Engineer: What stands out most at this site on the target?

Analyst: A phenylalanine. It sits in a loop just after two alanines, and its large aromatic side chain gives a binder a greasy surface to press against. The target is an M67 family metallopeptidase from Cyclobacterium, possibly one domain of it, and the binder is a nanobody. Every structure and every outcome here is a model's prediction; none has been tested by experiment.

Engineer: These are the sequences, numbered sequentially along each chain rather than by an antibody scheme.
Target: MVYLEENTLREILDLVEKIPEETCGFLLGTAGKQDKKIVTFKAVKNVSKKNKIQKYEISPKDYLMAEKAASENKMALLGIYHTHLNWPAIPSETDRLAAFPNLSYIIISLKDQVFSDIKSWQLTSNLTFKEEKIVLNKI
Starting nanobody: QVQLQESGGGLVQPGGSLRLSCAASGFTLREYDMRWYRQAPGEEREFVAFIYAYGDNTNYADSVKGRFTISRDNGKNTLYLQMNSLKPEDTAVYFCVALLAPGNASWGQGTQVTVSS

The two are predicted to dock like this:
């Protein structure tokens, strides 16, 4: 399960709504045996050279720096969020082929640049995505 | 420049063996998660084998477990796929893949494997 505070989701939405390109960022927090608690996030530049409307890419440098920064703050990099523009919150084949097994992939669907849906996904041992439950909580 | 070049494909009879190689340049192969994918005509790309960075931890698709072995030689900066007991359904183009970061993977051009009598 992925635990996400409503305030944290609202902060992400404030950054990603009305942007006409796919955006992405890191999800930081703590992990138990079967759950992840998202404490904060950090937006990151989409470095895709081909098409930022339908694809995201994260630079290896930004990924390494985010892992180091998380560790220095006694947290872990738990996952990635990215947006889909007028598409469902379902991973594309491109998303699957470039995904890491241990990360949660939160997809935020924007319909006409406004929040429509949110789902979380994780790769199975056969490298296919399986949906994770998101628990929205108030703190 | 990150580059991956596969070799060692070819025509083989059912039950035969092949060893695929993937030479890496522009990066240190040991530092990244490495994968083999394959694609048959008209199909989506299918996971075959995965080796984690900095170690010997591996994972395999159910269809190839016990027949295929992924390995690497860090001295040669080369990834391998040993394919034994080959079946006609293993016929595909085989791709070497490096996972550089989330959403960011580098692919080789592929090598054809054909299993036919």

Analyst: The phenylalanine is the target's Phe100. In the starting model, the binder's third loop, CDR3, lies along it: Leu99 and Pro102 both pack there. Pro102 and Gly103 also pair backbone to backbone with the target's Ile58 and Ala98. Beside the loop, the binder's Tyr37, Arg45 and Trp107 pack on the target's Leu97, while Phe47 and Phe50 cover the target's Leu127.

Engineer: Round 1 is Gly103Leu, in CDR3. The glycine's backbone hydrogen-bonds with the backbone of the target's Ala98. Tell me whether Gly103Leu leaves the binder predicted to bind the target better or worse than the best design so far, which is still the start.

Analyst: Far worse, by prediction, so the start stays the best. The model finds no placement it can trust for the leucine variant. Glycine has no side chain, so the likely problem is that leucine's bulk has no room where the two backbones meet.

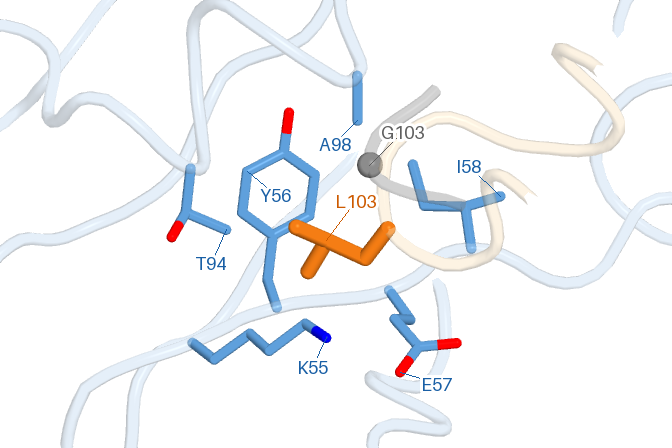
Gly103Leu laid onto the earlier design's pose, with the old residue in gray, the new side chain in orange and the target's residues, including Ile58 and Ala98, in blue. Dashes in these pictures mark polar contacts in a single prediction; the text follows the consensus of the predictions, so the two can differ.

Engineer: Round 2 is Leu100Phe, also in CDR3. The leucine makes only slight contact with the target's Pro60. Could you assess whether Leu100Phe is expected to turn this into a better or a worse binder?

Analyst: A better binder, by prediction, and Leu100Phe is carried forward. The phenylalanine still touches the target only lightly, at Pro60, Tyr63 and Phe100. The clearer change is elsewhere: the binder's Glu44 now forms a salt bridge with the target's Arg96. Those opposite charges may account for part of the gain, though the contacts don't show how residue 100 brings it about.

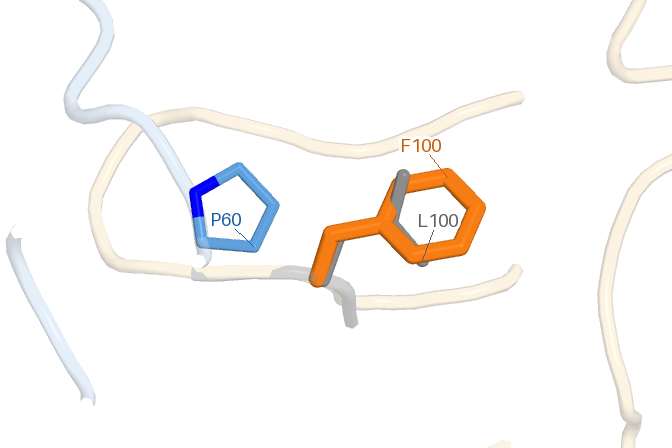
Leu100Phe in close-up, with the target's Pro60.

Engineer: Round 3 is Leu99Ile, next door in CDR3. The leucine packs on the target's Ala98 and Phe100. I was wondering whether the Leu99Ile change is predicted to make this a weaker binder of the target.

Analyst: Not weaker; stronger, in the prediction. Leu99Ile joins Leu100Phe in the best design so far. The isoleucine keeps its packing on the target's Phe100 but gives up Ala98. Meanwhile the side chain of the binder's Tyr37 gains a hydrogen bond to the backbone of the target's Leu97. That new polar contact may outweigh the lost packing.

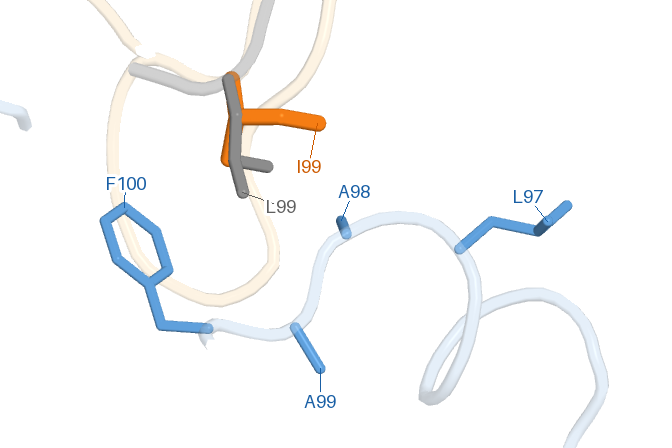
Leu99Ile in close-up, with the target's Leu97, Ala98, Ala99 and Phe100.

Engineer: Round 4 is Asp33Ser, in CDR1. The aspartate just grazes the target's Phe100. Explain whether the Asp33Ser variant is predicted to gain or lose affinity compared with the best design so far.

Analyst: It loses affinity, and by a large margin in the prediction, so Asp33 stays. The serine has no lasting contact with the target. Two contacts also vanish elsewhere: the hydrogen bond from the binder's Asn59 to the backbone of the target's Ser125, and the packing of the binder's Pro102 on the target's Ile58. The mutation removes a negative charge, but the contacts don't explain why that should reach so far.

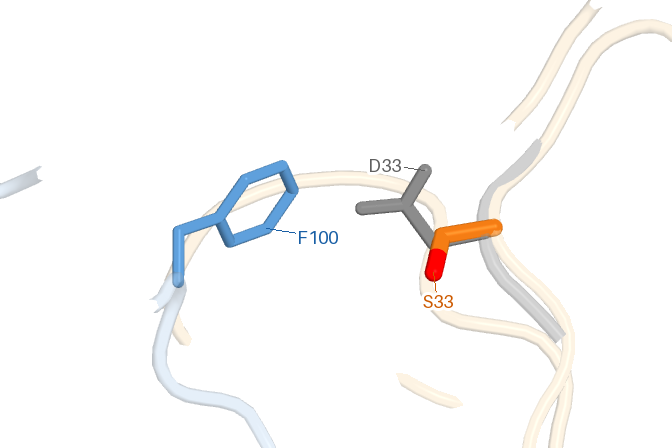
Asp33Ser in close-up, with the target's Phe100.

Engineer: Round 5 is Phe100Leu, in the binder's CDR3. The phenylalanine has only a light contact with the target's Pro60. Is the Phe100Leu variant predicted to strengthen or weaken binding to the target?

Analyst: Predicted to weaken it, so the binder's Phe100 stays. The leucine lightly touches the target's Pro60 and Tyr63, and the binder's Asp33 now packs on the target's Phe100. Against that, the salt bridge between the binder's Glu44 and the target's Arg96 is gone. So are the packing of the binder's Phe50 on the target's Pro101 and a backbone hydrogen bond from the binder's Asp62 to the target's Asn126. This mirrors round 2: the aromatic residue again goes with the salt bridge and the better prediction.

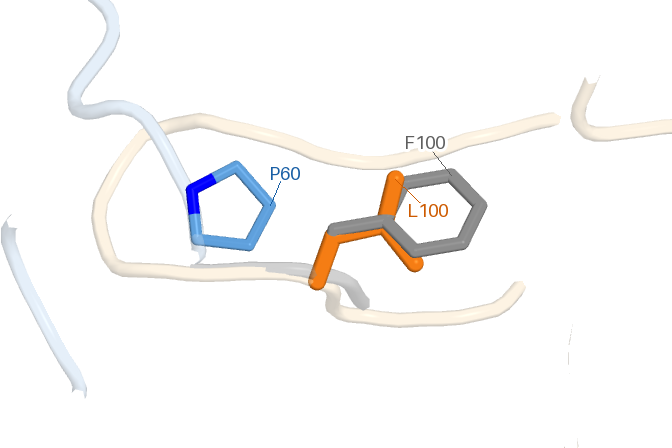
Phe100Leu in close-up, with the target's Pro60.

Engineer: Round 6 is Gly103Asp, back at the CDR3 glycine whose backbone pairs with that of the target's Ala98. Is this predicted to be a worse binder after Gly103Asp than the best design so far is?

Analyst: Yes, it is predicted to bind far worse, and Gly103 stays. Again the model offers no dependable placement. Aspartate is smaller than leucine but charged, and both fail here, which suggests that this spot tolerates a side chain poorly, whatever its polarity.

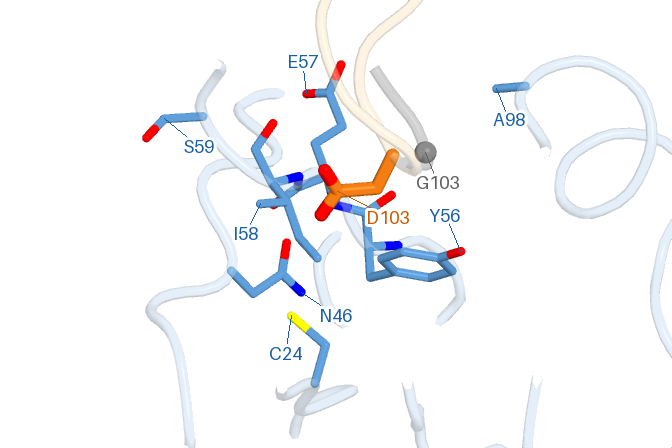
Gly103Asp laid onto the earlier design's pose, with target residues including Ile58, Ser59 and Ala98.

Engineer: Round 7 is Ala101Met, in CDR3. The alanine packs on the target's Tyr63. Tell me whether Ala101Met leaves the binder with better or worse predicted binding than the best design so far.

Analyst: Far worse in the prediction, so Ala101 stays. No reliable pose emerges for the methionine. Its side chain is much longer than alanine's, so crowding is the likely cause.

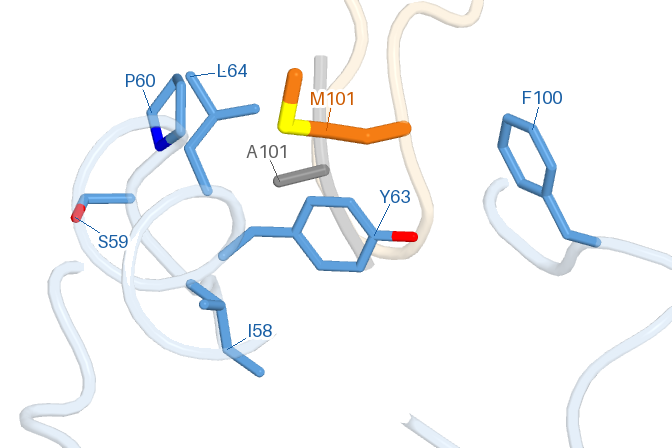
Ala101Met in close-up, with target residues including Ile58, Pro60, Tyr63 and Phe100.

Engineer: Round 8 is Phe50Ile, in CDR2. The phenylalanine packs on the target's Pro101 and Leu127. Could you assess whether Phe50Ile makes this a better or a worse binder in the model?

Analyst: A much worse binder, as modelled, and Phe50 stays. The isoleucine holds no steady contact with the target, and the binder's Tyr37 loses its hydrogen bond to the backbone of the target's Leu97. Isoleucine is smaller and not aromatic, so it may simply fail to cover the target's Pro101 and Leu127.

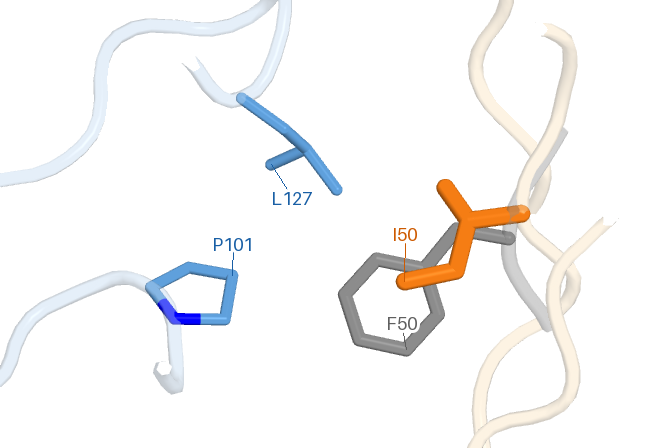
Phe50Ile in close-up, with the target's Pro101 and Leu127.

Engineer: Round 9 is Ala101Leu, at the CDR3 alanine that packs on the target's Tyr63. I was wondering whether the Ala101Leu change is predicted to make this a weaker binder of the target.

Analyst: Yes, a far weaker binder by prediction, and the alanine is kept. As with methionine, the model cannot place the variant with confidence. Leucine is also bulkier than alanine, which fits the same idea of crowding.

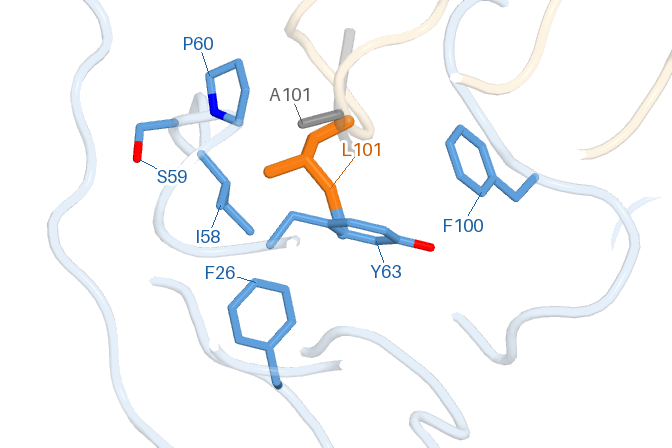
Ala101Leu in close-up, with target residues including Ile58, Pro60, Tyr63 and Phe100.

Engineer: Round 10 is Phe50Asn, at the CDR2 phenylalanine that packs on the target's Pro101 and Leu127. Explain whether the Phe50Asn variant is predicted to gain or lose affinity compared with the best design so far.

Analyst: Neither; predicted affinity is about the same, and the best design so far keeps Phe50. The asparagine makes no steady contact with the target, just like the isoleucine of round 8, yet the predicted outcomes differ greatly. Lost packing at this position therefore can't explain round 8 by itself, and the contacts don't settle what does.

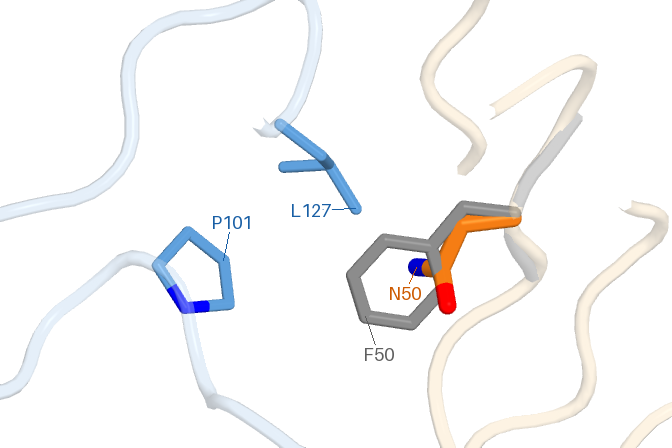
Phe50Asn in close-up, with the target's Pro101 and Leu127.

Engineer: Round 11 is Pro102Ser, in CDR3. The proline packs on the target's Ile58, Tyr63, Ile80 and Phe100, and its backbone hydrogen-bonds with that of Ile58. Is the Pro102Ser variant predicted to strengthen or weaken binding to the target?

Analyst: Predicted to weaken it severely, so Pro102 stays. The serine variant has no pose the model trusts. Serine is small and polar, so it is probably a poor replacement for a nonpolar residue among so many nonpolar and aromatic neighbors.

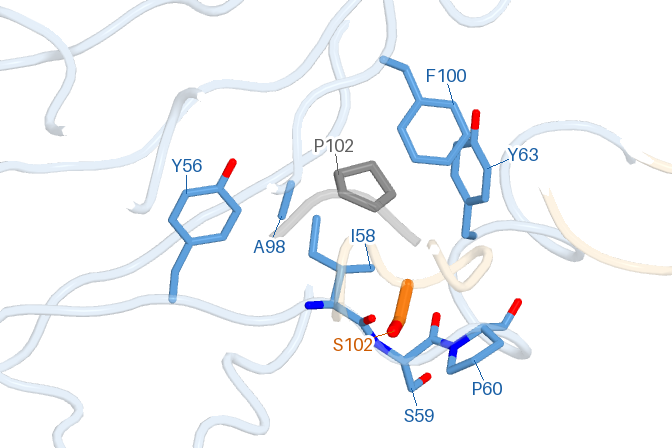
Pro102Ser laid onto the earlier design's pose, with target residues including Ile58, Tyr63, Ala98 and Phe100.

Engineer: Round 12 is Asn59His, in CDR2. The asparagine's side chain hydrogen-bonds to the backbone of the target's Ser125. Is this predicted to be a worse binder after Asn59His than the best design so far is?

Analyst: No, it is predicted to bind about the same, and Asn59 is retained. The histidine keeps the hydrogen bond and also packs on the target's Ser125. Both side chains are polar and can make that bond, which probably explains the even result.

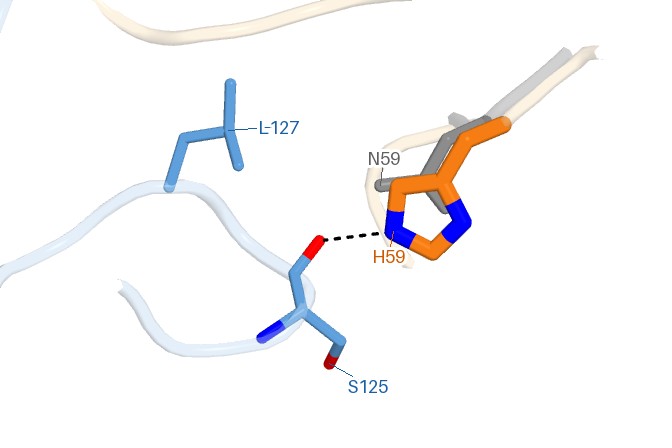
Asn59His in close-up, with the target's Ser125 and Leu127.

Engineer: Round 13 is Ala101Tyr, again at the CDR3 alanine beside the target's Tyr63. Tell me whether Ala101Tyr leaves the binder with better or worse predicted binding than the best design so far.

Analyst: Far worse, by prediction, and Ala101 remains. Once more there is no pose to rely on. An aromatic ring might have suited the target's Tyr63, but tyrosine is large, and size again looks like the likelier obstacle.

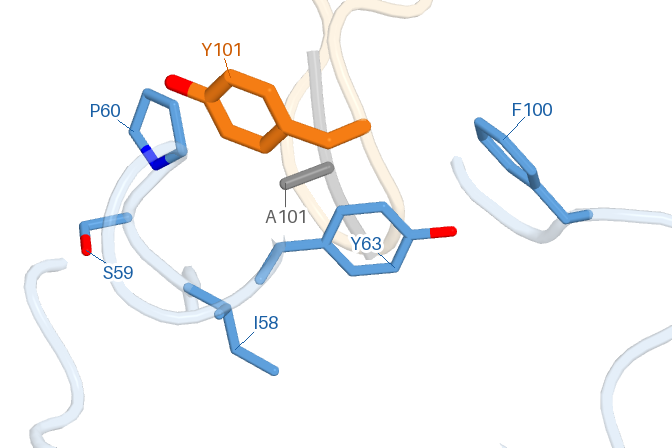
Ala101Tyr in close-up, with target residues including Ile58, Pro60, Tyr63 and Phe100.

Engineer: Round 14 is Asn104Leu, near the end of CDR3. The asparagine packs on the target's Glu57, and its side chain hydrogen-bonds to the backbone of Ile58. Could you assess whether Asn104Leu is expected to give a better or a worse binder?

Analyst: A far worse binder, by prediction, so Asn104 stays. The leucine packs on the target's Glu57 and Pro60, and the binder's Ala101 also comes to pack on Pro60. But leucine's side chain cannot hydrogen-bond, so the link to Ile58 is lost. That loss probably costs more than the added packing returns.

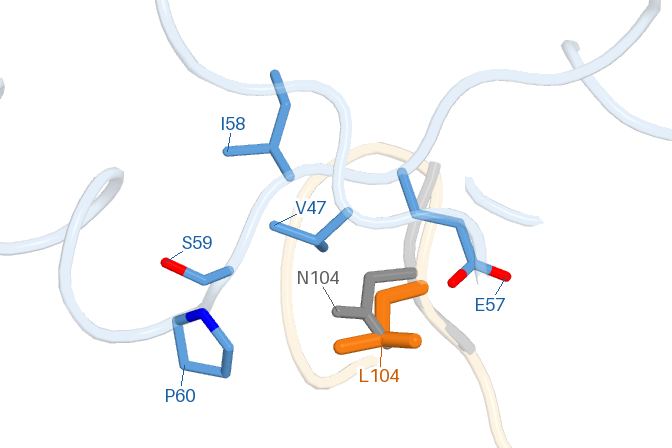
Asn104Leu in close-up, with target residues including Glu57, Ile58 and Pro60.

Engineer: Round 15 is Ile99Tyr, in CDR3. The isoleucine packs on the target's Phe100. I was wondering whether the Ile99Tyr change is predicted to make this a weaker binder of the target.

Analyst: Yes, a weaker binder by prediction, and Ile99 stays. The tyrosine packs on the target's Ala98 and Phe100, and its side chain hydrogen-bonds to the backbone of Leu97. However, the binder's Tyr37 loses its own bond to that backbone, and the binder's Pro102 no longer packs on the target's Ile58. The larger residue may gain its contacts at its neighbors' expense.

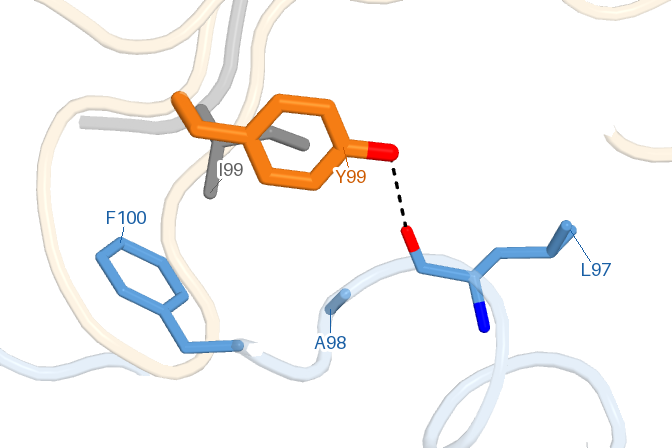
Ile99Tyr in close-up, with the target's Leu97, Ala98 and Phe100.

Engineer: Round 16 is Ala101Gly, at the CDR3 alanine that packs on the target's Tyr63. Explain whether the Ala101Gly variant is predicted to gain or lose affinity compared with the best design so far.

Analyst: It loses affinity, and heavily, in the prediction; Ala101 stays. The glycine only brushes the target's Ile58, Ala98 and Phe100, and the packing on Tyr63 is gone. Glycine lacks alanine's methyl group, so that small nonpolar contact probably matters.

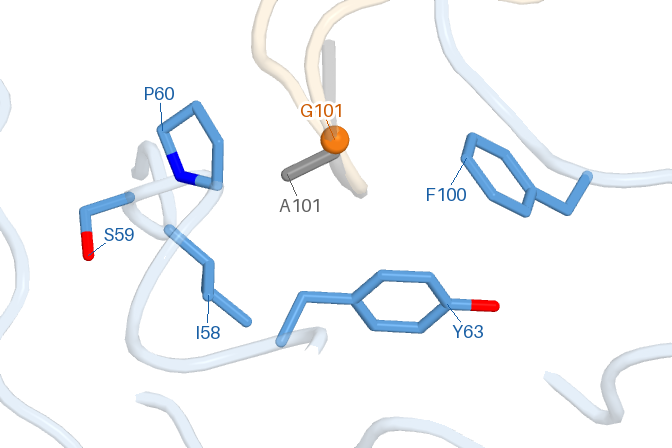
Ala101Gly in close-up, with target residues including Ile58, Tyr63, Ala-free Ser59 and Phe100.

Engineer: Which design finishes as the overall best?

Analyst: The one carrying Leu99Ile/Leu100Phe, predicted to bind better than the start.
Final nanobody: QVQLQESGGGLVQPGGSLRLSCAASGFTLREYDMRWYRQAPGEEREFVAFIYAYGDNTNYADSVKGRFTISRDNGKNTLYLQMNSLKPEDTAVYFCVAIFAPGNASWGQGTQVTVSS

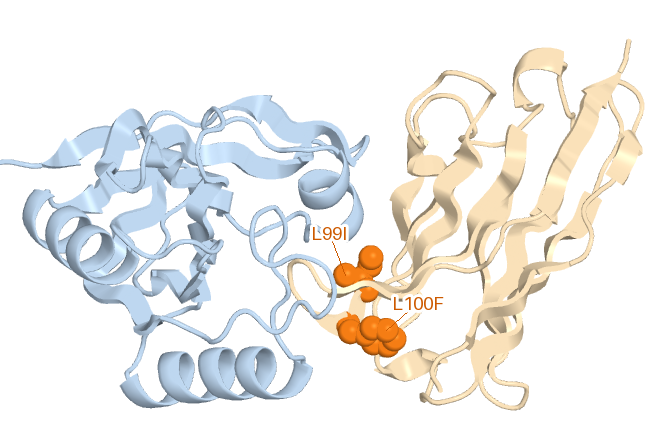
The whole final complex, with the target in pale blue, the binder in pale orange and the side chains that differ from the start as orange spheres.

Engineer: What does this target want from a binder, then?

Analyst: The predictions favor a CDR3 that fits closely and keeps its backbone pairing with the target. Position 103 favors glycine, since both side chains tried there fail. Position 101 favors alanine exactly: glycine is too little, and methionine, leucine and tyrosine all appear too much. Position 102 favors proline, nonpolar against the target's Ile58, Tyr63, Ile80 and Phe100, although serine is the only alternative tried. Position 104 favors a polar side chain that can hydrogen-bond to the backbone of Ile58; greasy leucine does not replace it.

Engineer: And the positions around those?

Analyst: At 99, a mid-sized nonpolar residue is favored, with isoleucine ahead of leucine and tyrosine. At 100, phenylalanine beats leucine in both directions, apparently less through its own light contacts than through the salt bridge between the binder's Glu44 and the target's Arg96. In CDR1, Asp33 is worth keeping, though its contacts don't say why. In CDR2, position 59 accepts asparagine or histidine, both able to hydrogen-bond to the backbone of Ser125. Position 50 is unsettled: phenylalanine and asparagine come out level, while isoleucine does badly.

Engineer: What should a designer avoid?

Analyst: The predictions argue against adding bulk at 101 or any side chain at 103, and against counting contacts as if more were always better, since tyrosine at 99 and leucine at 104 both gain packing and still lose. The binder's Arg35, Tyr37, Glu44, Arg45, Phe47 and Trp107 also line the modelled interface, but no mutation tests them here, so keeping them is a cautious choice rather than a demonstrated need.